A glycine in a surface loop, flanked by a leucine and a threonine, offered its backbone to a nanobody at the centre of this site. The target was a 4Fe-4S Mo/W bis-MGD-type domain-containing protein from the Terrabacteria group. All structures and binding outcomes described here came from computation, not experiment.

Target sequence: MSSNERKVTCLVCPRGCIMTVTSDLKVSGNFCARGIPYALQEVKEPKRNLTYVVKVAGKETPLPVRTDEMIAKHLIPEVVKILRQTVVQAPVAFNAVIIENVLGTGVNIISSAELK

Starting nanobody, numbered sequentially rather than by an antibody scheme: QVQLVETGGGLVQPGGSLRLSCTASGFTFYYHMMNWVRQAPGKGLEWLSRINSESDKIKYADSVKGRFTISRDNAKNTLYLQMNSLQPDDTAVYFCAREPAYTIGGSSSFDSWGQGTQVTVSS

Here is the predicted structure of the unmutated complex.
Amino acid sequence: MSSNERKVTCLVCPRGCIMTVTSDLKVSGNFCARGIPYALQEVKEPKRNLTYVVKVAGKETPLPVRTDEMIAKHLIPEVVKILRQTVVQAPVAFNAVIIENVLGTGVNIISSAELK
Amino acid sequence: QVQLVETGGGLVQPGGSLRLSCTASGFTFYYHMMNWVRQAPGKGLEWLSRINSESDKIKYADSVKGRFTISRDNAKNTLYLQMNSLQPDDTAVYFCAREPAYTIGGSSSFDSWGQGTQVTVSS
Repeated sequence: MSSNERKVTCLVCPRGCIMTVTSDLKVSGNFCARGIPYALQEVKEPKRNLTYVVKVAGKETPLPVRTDEMIAKHLIPEVVKILRQTVVQAPVAFNAVIIENVLGTGVNIISSAELK
Repeated sequence: QVQLVETGGGLVQPGGSLRLSCTASGFTFYYHMMNWVRQAPGKGLEWLSRINSESDKIKYADSVKGRFTISRDNAKNTLYLQMNSLQPDDTAVYFCAREPAYTIGGSSSFDSWGQGTQVTVSS
């Protein structure tokens, strides 16, 4: 069962509270009342898993790839542009990192298959 | 032109606090993981902290964990370092450093740096 909760780090003060926002928009983990409106603003940005393919040098069959964590939905078009320009060479191990730290997210693009 | 400008350094007594700022221009700030690095007199570079685009992945070097807090304001293109409980060993030039927006097939290094701001902790 997937969690419908989001973790949000508060930037209102140096304390950096880690808050939880439920799908019905209830906020917990805030130290002060200012954390609530901050957390609600942050969850307006939905996150998604991304699966895609990248070109393989010298082969017609592309390599399936995926994000290793969810990324912000609004970044997906720019990530896809990067992936469309990406060419990998065999061999590629299962779960090998193809692209590190995409768009400064700390999320990687990893292989969903082994390619010999 | 990519530009990173650090401000907020100065002279402070032991136990004191300072807040450093790094203002970015010439690139899409939100697409980059950002870092603080310092260089003490006569020593090499020491990585201190990094923060991702969304501020939900933050790491600290053990030497500053619990005393320093990194943050960013993407609307203002500004990176911050709140430094508390400063000690003489924290005396250094502090730099902000940018990582590339992504790396293909390898590890990245910092691709842009500011000029640094001097922090001096002395009684």

That glycine, target G104, formed backbone hydrogen bonds with binder Y31 in CDR1, S53 in CDR2 and A101 in CDR3. Nearby, binder Y102 lay against target I82, I99 and V102, and CDR2 formed salt bridges with target K47 and E69. Each trial edited the running best, initially this nanobody.

In trial 1, Y31F+S55Y left predicted binding about the same and was not kept. Binder F31 retained the tyrosine's contacts with target L75, L103 and G104 and also met E78, suggesting that the hydroxyl was dispensable. Neither residue at CDR2 position 55 engaged the target steadily.

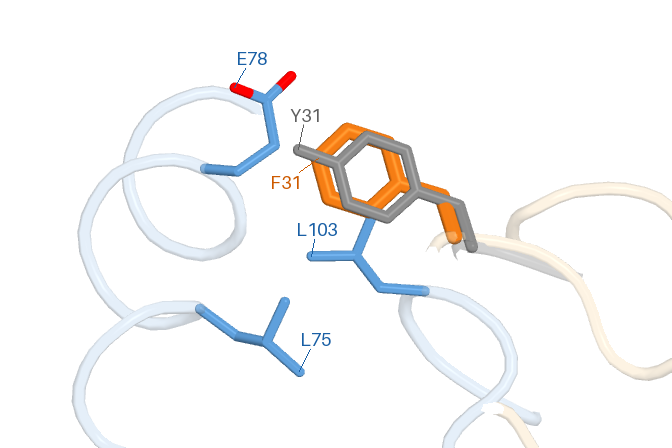
Y31F beside target L75, E78 and L103, with the old side chain gray, the new one orange and target residues blue. Here and below, any dashes link polar atoms that lie close in one sampled model; only those that persist from model to model count as bonds in the text.

In trial 2, A101Q made predicted binding stronger and gave a new running best. The glutamine preserved the backbone bonds to target L103 and G104 and added packing against L103, so its greater reach probably helped cover that leucine.

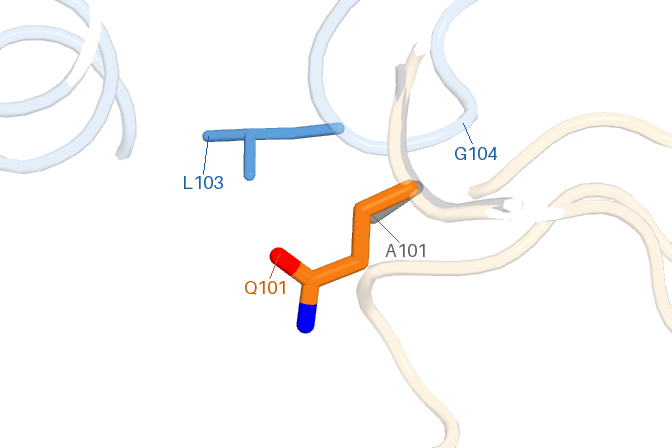
A101Q with target L103 and G104.

Trial 3, Y30H+E54L, strengthened predicted binding, and both edits were carried forward. In CDR1, H30 gave up the tyrosine's hydrogen bond to target H74 and packing against H74 and L75, only grazing L103. Binder E54, by then close to the like-charged target E45, became a leucine that brushed target A72, H74 and L75. Relief of repulsion may have outweighed the lost contacts, although neither edit was tested alone.

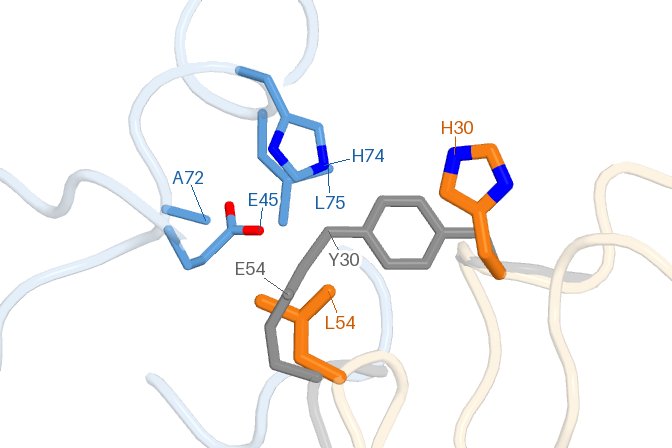
Y30H+E54L with target E45, A72, H74 and L75.

With L54M+D56E in trial 4, predicted binding was essentially unchanged, and the running best stood. Binder M54 rested against target E45 and H74, while E56 maintained the salt bridge to target K47. Together, the longer side chains offered no evident advantage.

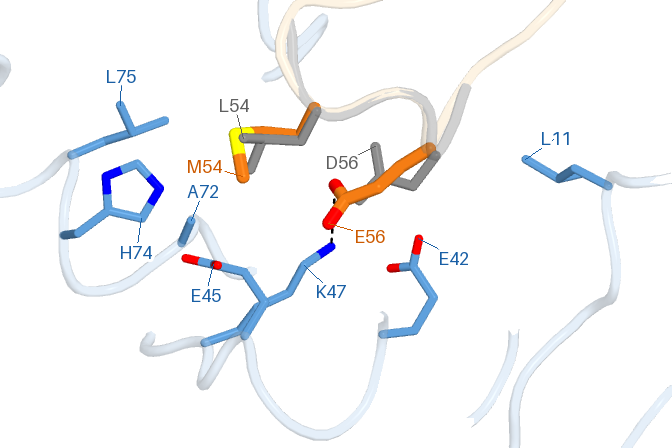
L54M+D56E near target E45, K47 and H74, with the old binder laid onto the new pose.

Trial 5, H32S+K57Y, made predicted binding far weaker and was discarded. The nanobody could no longer be placed reliably. Binder H32 had only skimmed target L103 and G104, whereas K57 had paired with target E69 and hydrogen-bonded to the G106 backbone. Losing the lysine's charge was a plausible but unisolated cause.

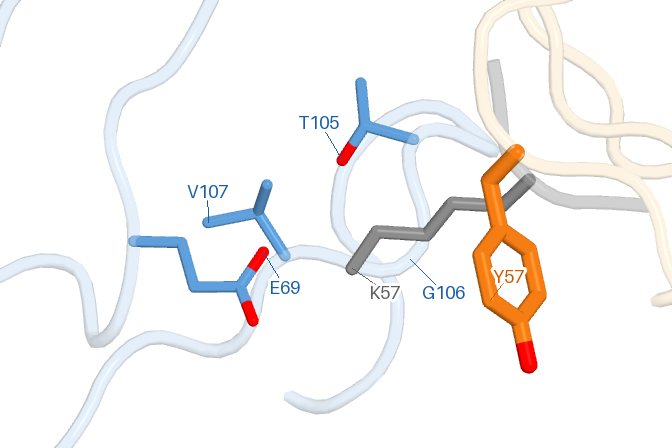
K57Y with target E69, T105, G106 and V107.

Y31E+N52T, in trial 6, gave weaker predicted binding and was dropped. Binder E31 lost the ring's contacts with target L75 and E78. In CDR2, T52 still touched target T105 but lacked the asparagine's bond to its backbone. Binder K57 also lost its bond to target G106, and Q101 its packing against target L103. Either edit could have been responsible.

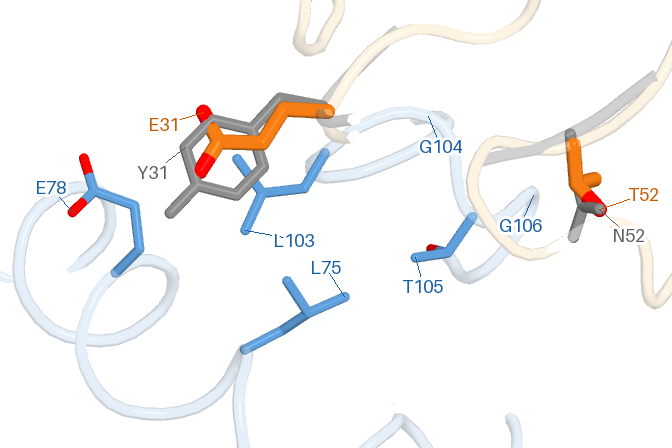
Y31E+N52T with target L75, E78, L103 and T105.

After H32W+T103K in trial 7, predicted binding was much weaker, and neither edit was retained. Binder W32, like the histidine, scarcely reached the target. In CDR3, K103 kept the backbone bond to target E100 and added packing and a salt bridge there, while binder M33 gained contact with target N101. These apparent gains did not explain the result.

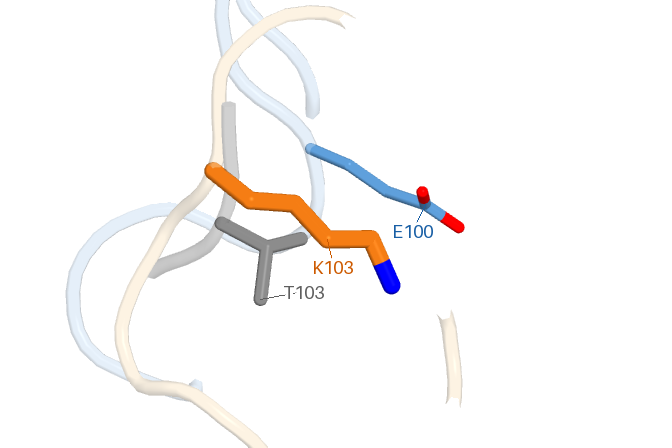
T103K beside target E100.

Trial 8 combined Y31K+I104L, which greatly weakened predicted binding and was set aside. Binder K31 traded packing against target L75, E78 and L103 for a salt bridge to E78. In CDR3, L104 sat more firmly against target I99, and G105 gained a backbone bond to target I98. These gains may not have compensated for uncovering the target leucines.

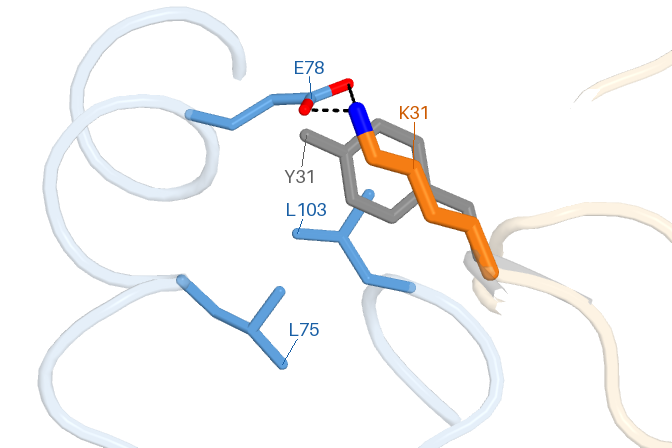
Y31K with target L75, E78 and L103.

In trial 9, D56N+I104L led to weaker predicted binding and was not adopted. Neutral binder N56 lost the salt bridge to target K47. Binder L104 again met target I99, and Q101 lost its packing against target L103. The missing charge pair was a reasonable explanation, but I104L, shared with trial 8, could also have contributed.

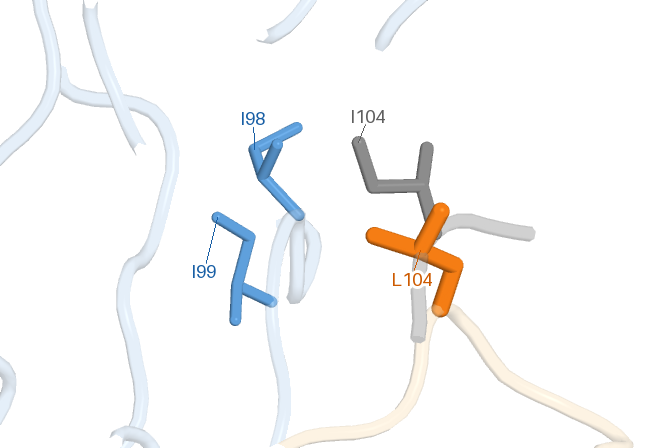
I104L with target I98 and I99.

M33W alone, in trial 10, made predicted binding far weaker and was rejected. The CDR1 methionine had nestled against target G104, and with tryptophan no dependable binding arrangement emerged. The rigid indole was probably too bulky for a position so close to the target backbone.

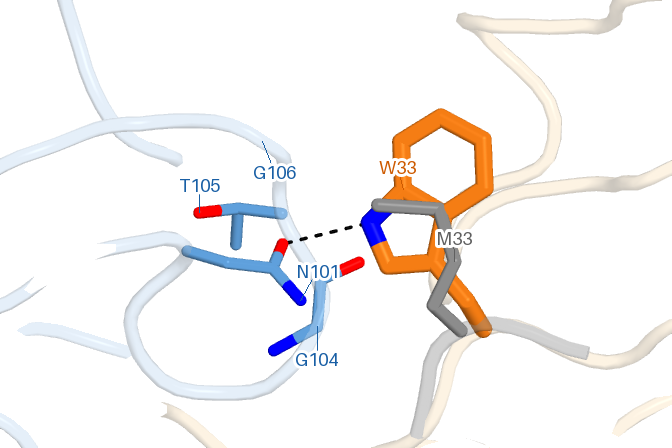
M33W with target N101, G104, T105 and G106.

With E99L+S107K in trial 11, predicted binding was stronger, and this design became the running best. Before and after, binder position 99 only brushed target N101, as did position 107 with target E100. Elsewhere in CDR3, G105 gained a backbone bond to target I98, the S108 backbone bonded to target E100, and Y102 regained contact with target V102, although Q101 lost its packing against target L103. The pair may have acted indirectly by reseating CDR3.

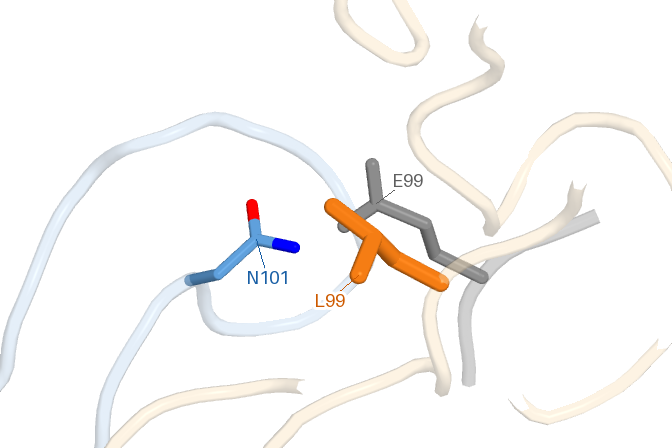
E99L beside target N101.

Trial 12, P100L+K107Y, yielded much weaker predicted binding and was not kept. Both CDR3 positions went from marginal contact to backbone hydrogen bonds, L100 with target N101 and Y107 with target E100. The contacts did not account for the loss, though the proline may have helped hold the loop's shape.

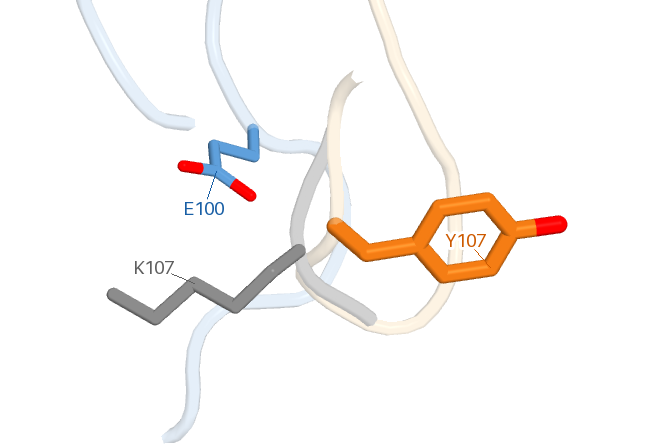
K107Y beside target E100.

Y31F+S53N weakened predicted binding in trial 13, leaving the running best in place. Binder F31 behaved as in trial 1. N53 gained contact with target T105 but lost the serine's side-chain bonds to the backbone of target L103 and G104. Because Y31F had appeared tolerable earlier, S53N was the likelier cause.

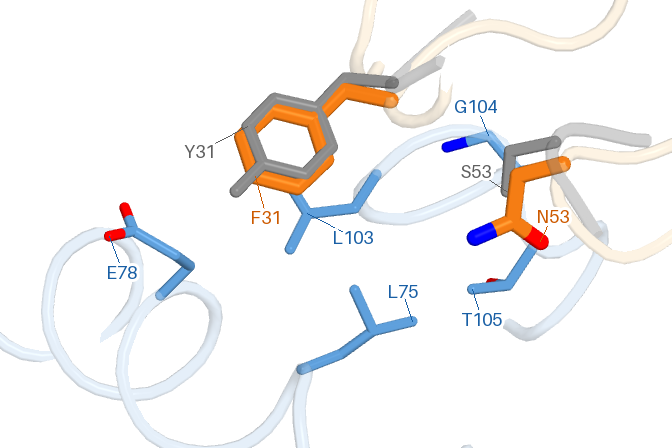
Y31F+S53N with target L75, E78, L103, G104 and T105.

In trial 14, Y31L+Y102P made predicted binding far weaker and was discarded. No trustworthy complex was obtained. The edits removed the binder rings covering target L75 and L103 on one side and I82, I99 and V102 on the other. Lost hydrophobic burial probably mattered, and proline may also have distorted CDR3.

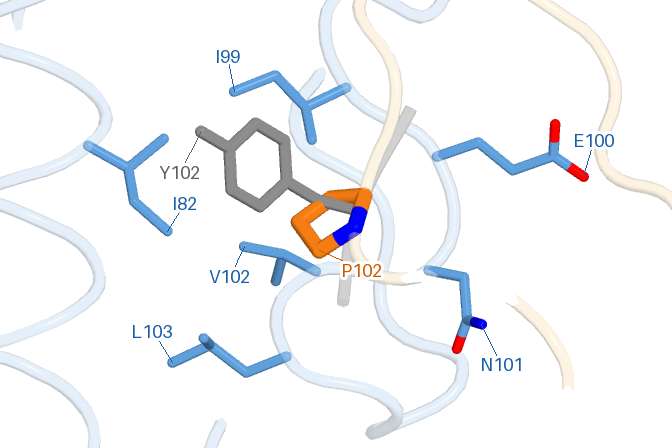
Y102P with target I82, I99 and V102.

Trial 15, M33Q+G105F, left predicted binding roughly level and was not carried forward. Binder Q33 exchanged packing against target N101 and G104 for a hydrogen bond to N101. Binder F105 kept the backbone bond to target I98 and added contact with V88 and I98. The edits were either both tolerated or offset each other.

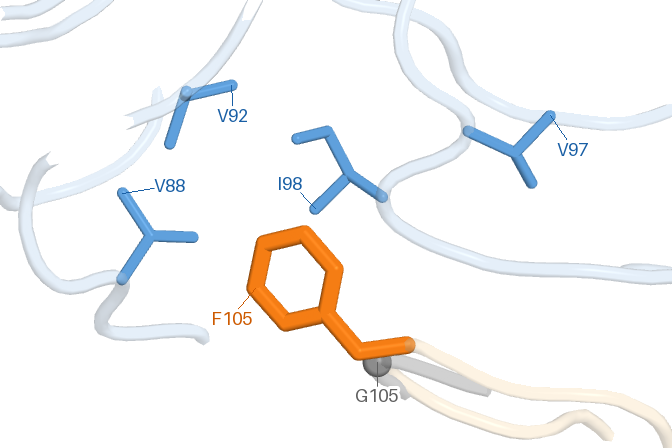
G105F with target V88, V92, V97 and I98.

After N52Y+S53T in trial 16, predicted binding was much weaker, and the pair was dropped. Binder T53 preserved the serine's interactions, whereas Y52 lay against target T105 and G106 without the asparagine's hydrogen bond. Binder Y31 lost its backbone bond to target G104, and S108 a bond to target E100, although K57 gained one to target T105. The bulky tyrosine may have shifted the interface, but its effect was not isolated.

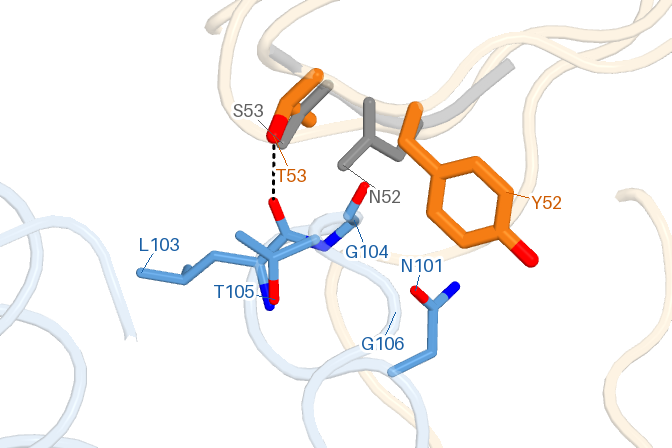
N52Y+S53T with target L103, G104, T105 and G106.

The overall best design came from trial 11 and carried Y30H+E54L+E99L+A101Q+S107K. Its predicted binding was far stronger than that of the starting nanobody, and its interface was modelled with confidence.

Final sequence: QVQLVETGGGLVQPGGSLRLSCTASGFTFHYHMMNWVRQAPGKGLEWLSRINSLSDKIKYADSVKGRFTISRDNAKNTLYLQMNSLQPDDTAVYFCARLPQYTIGGKSSFDSWGQGTQVTVSS

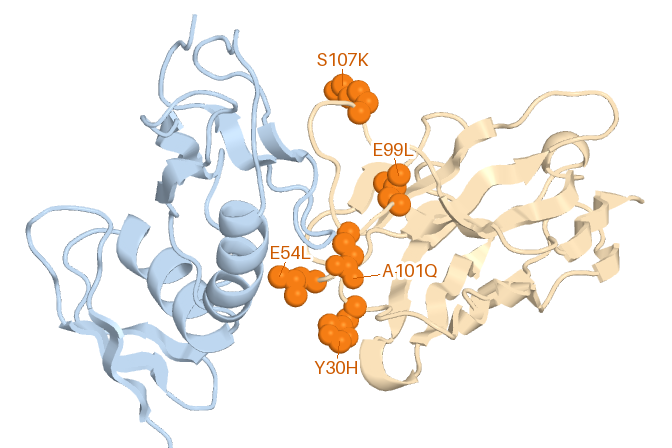
The whole final complex, with the target pale blue, the binder pale orange and side chains that differ from the start as orange spheres.

Overall, the predictions favored a binder that hydrogen-bonded along the target backbone from I98 to G106. Binder Y31, S53, Q101, T103 and G105 did so through their own backbones, supported by small polar side chains at 52 and 53. Around this core, the favored designs had aromatic rings at binder 31 and 102 over hydrophobic patches, an acid at 56 facing target K47, and lysine at 57 facing target E69. They also had glutamine at binder 101, a flexible side chain at 33, an uncharged residue at 54 alongside H30, and L99 together with K107.

The predictions disfavored tryptophan at binder 33 most directly. Paired edits also argued against charge at 31, bulk at 52, loss of the hydroxyl at 53, neutral residues at 56 or 57, and replacement of P100 or Y102. New salt bridges to target E78 or E100 were not enough to strengthen predicted binding.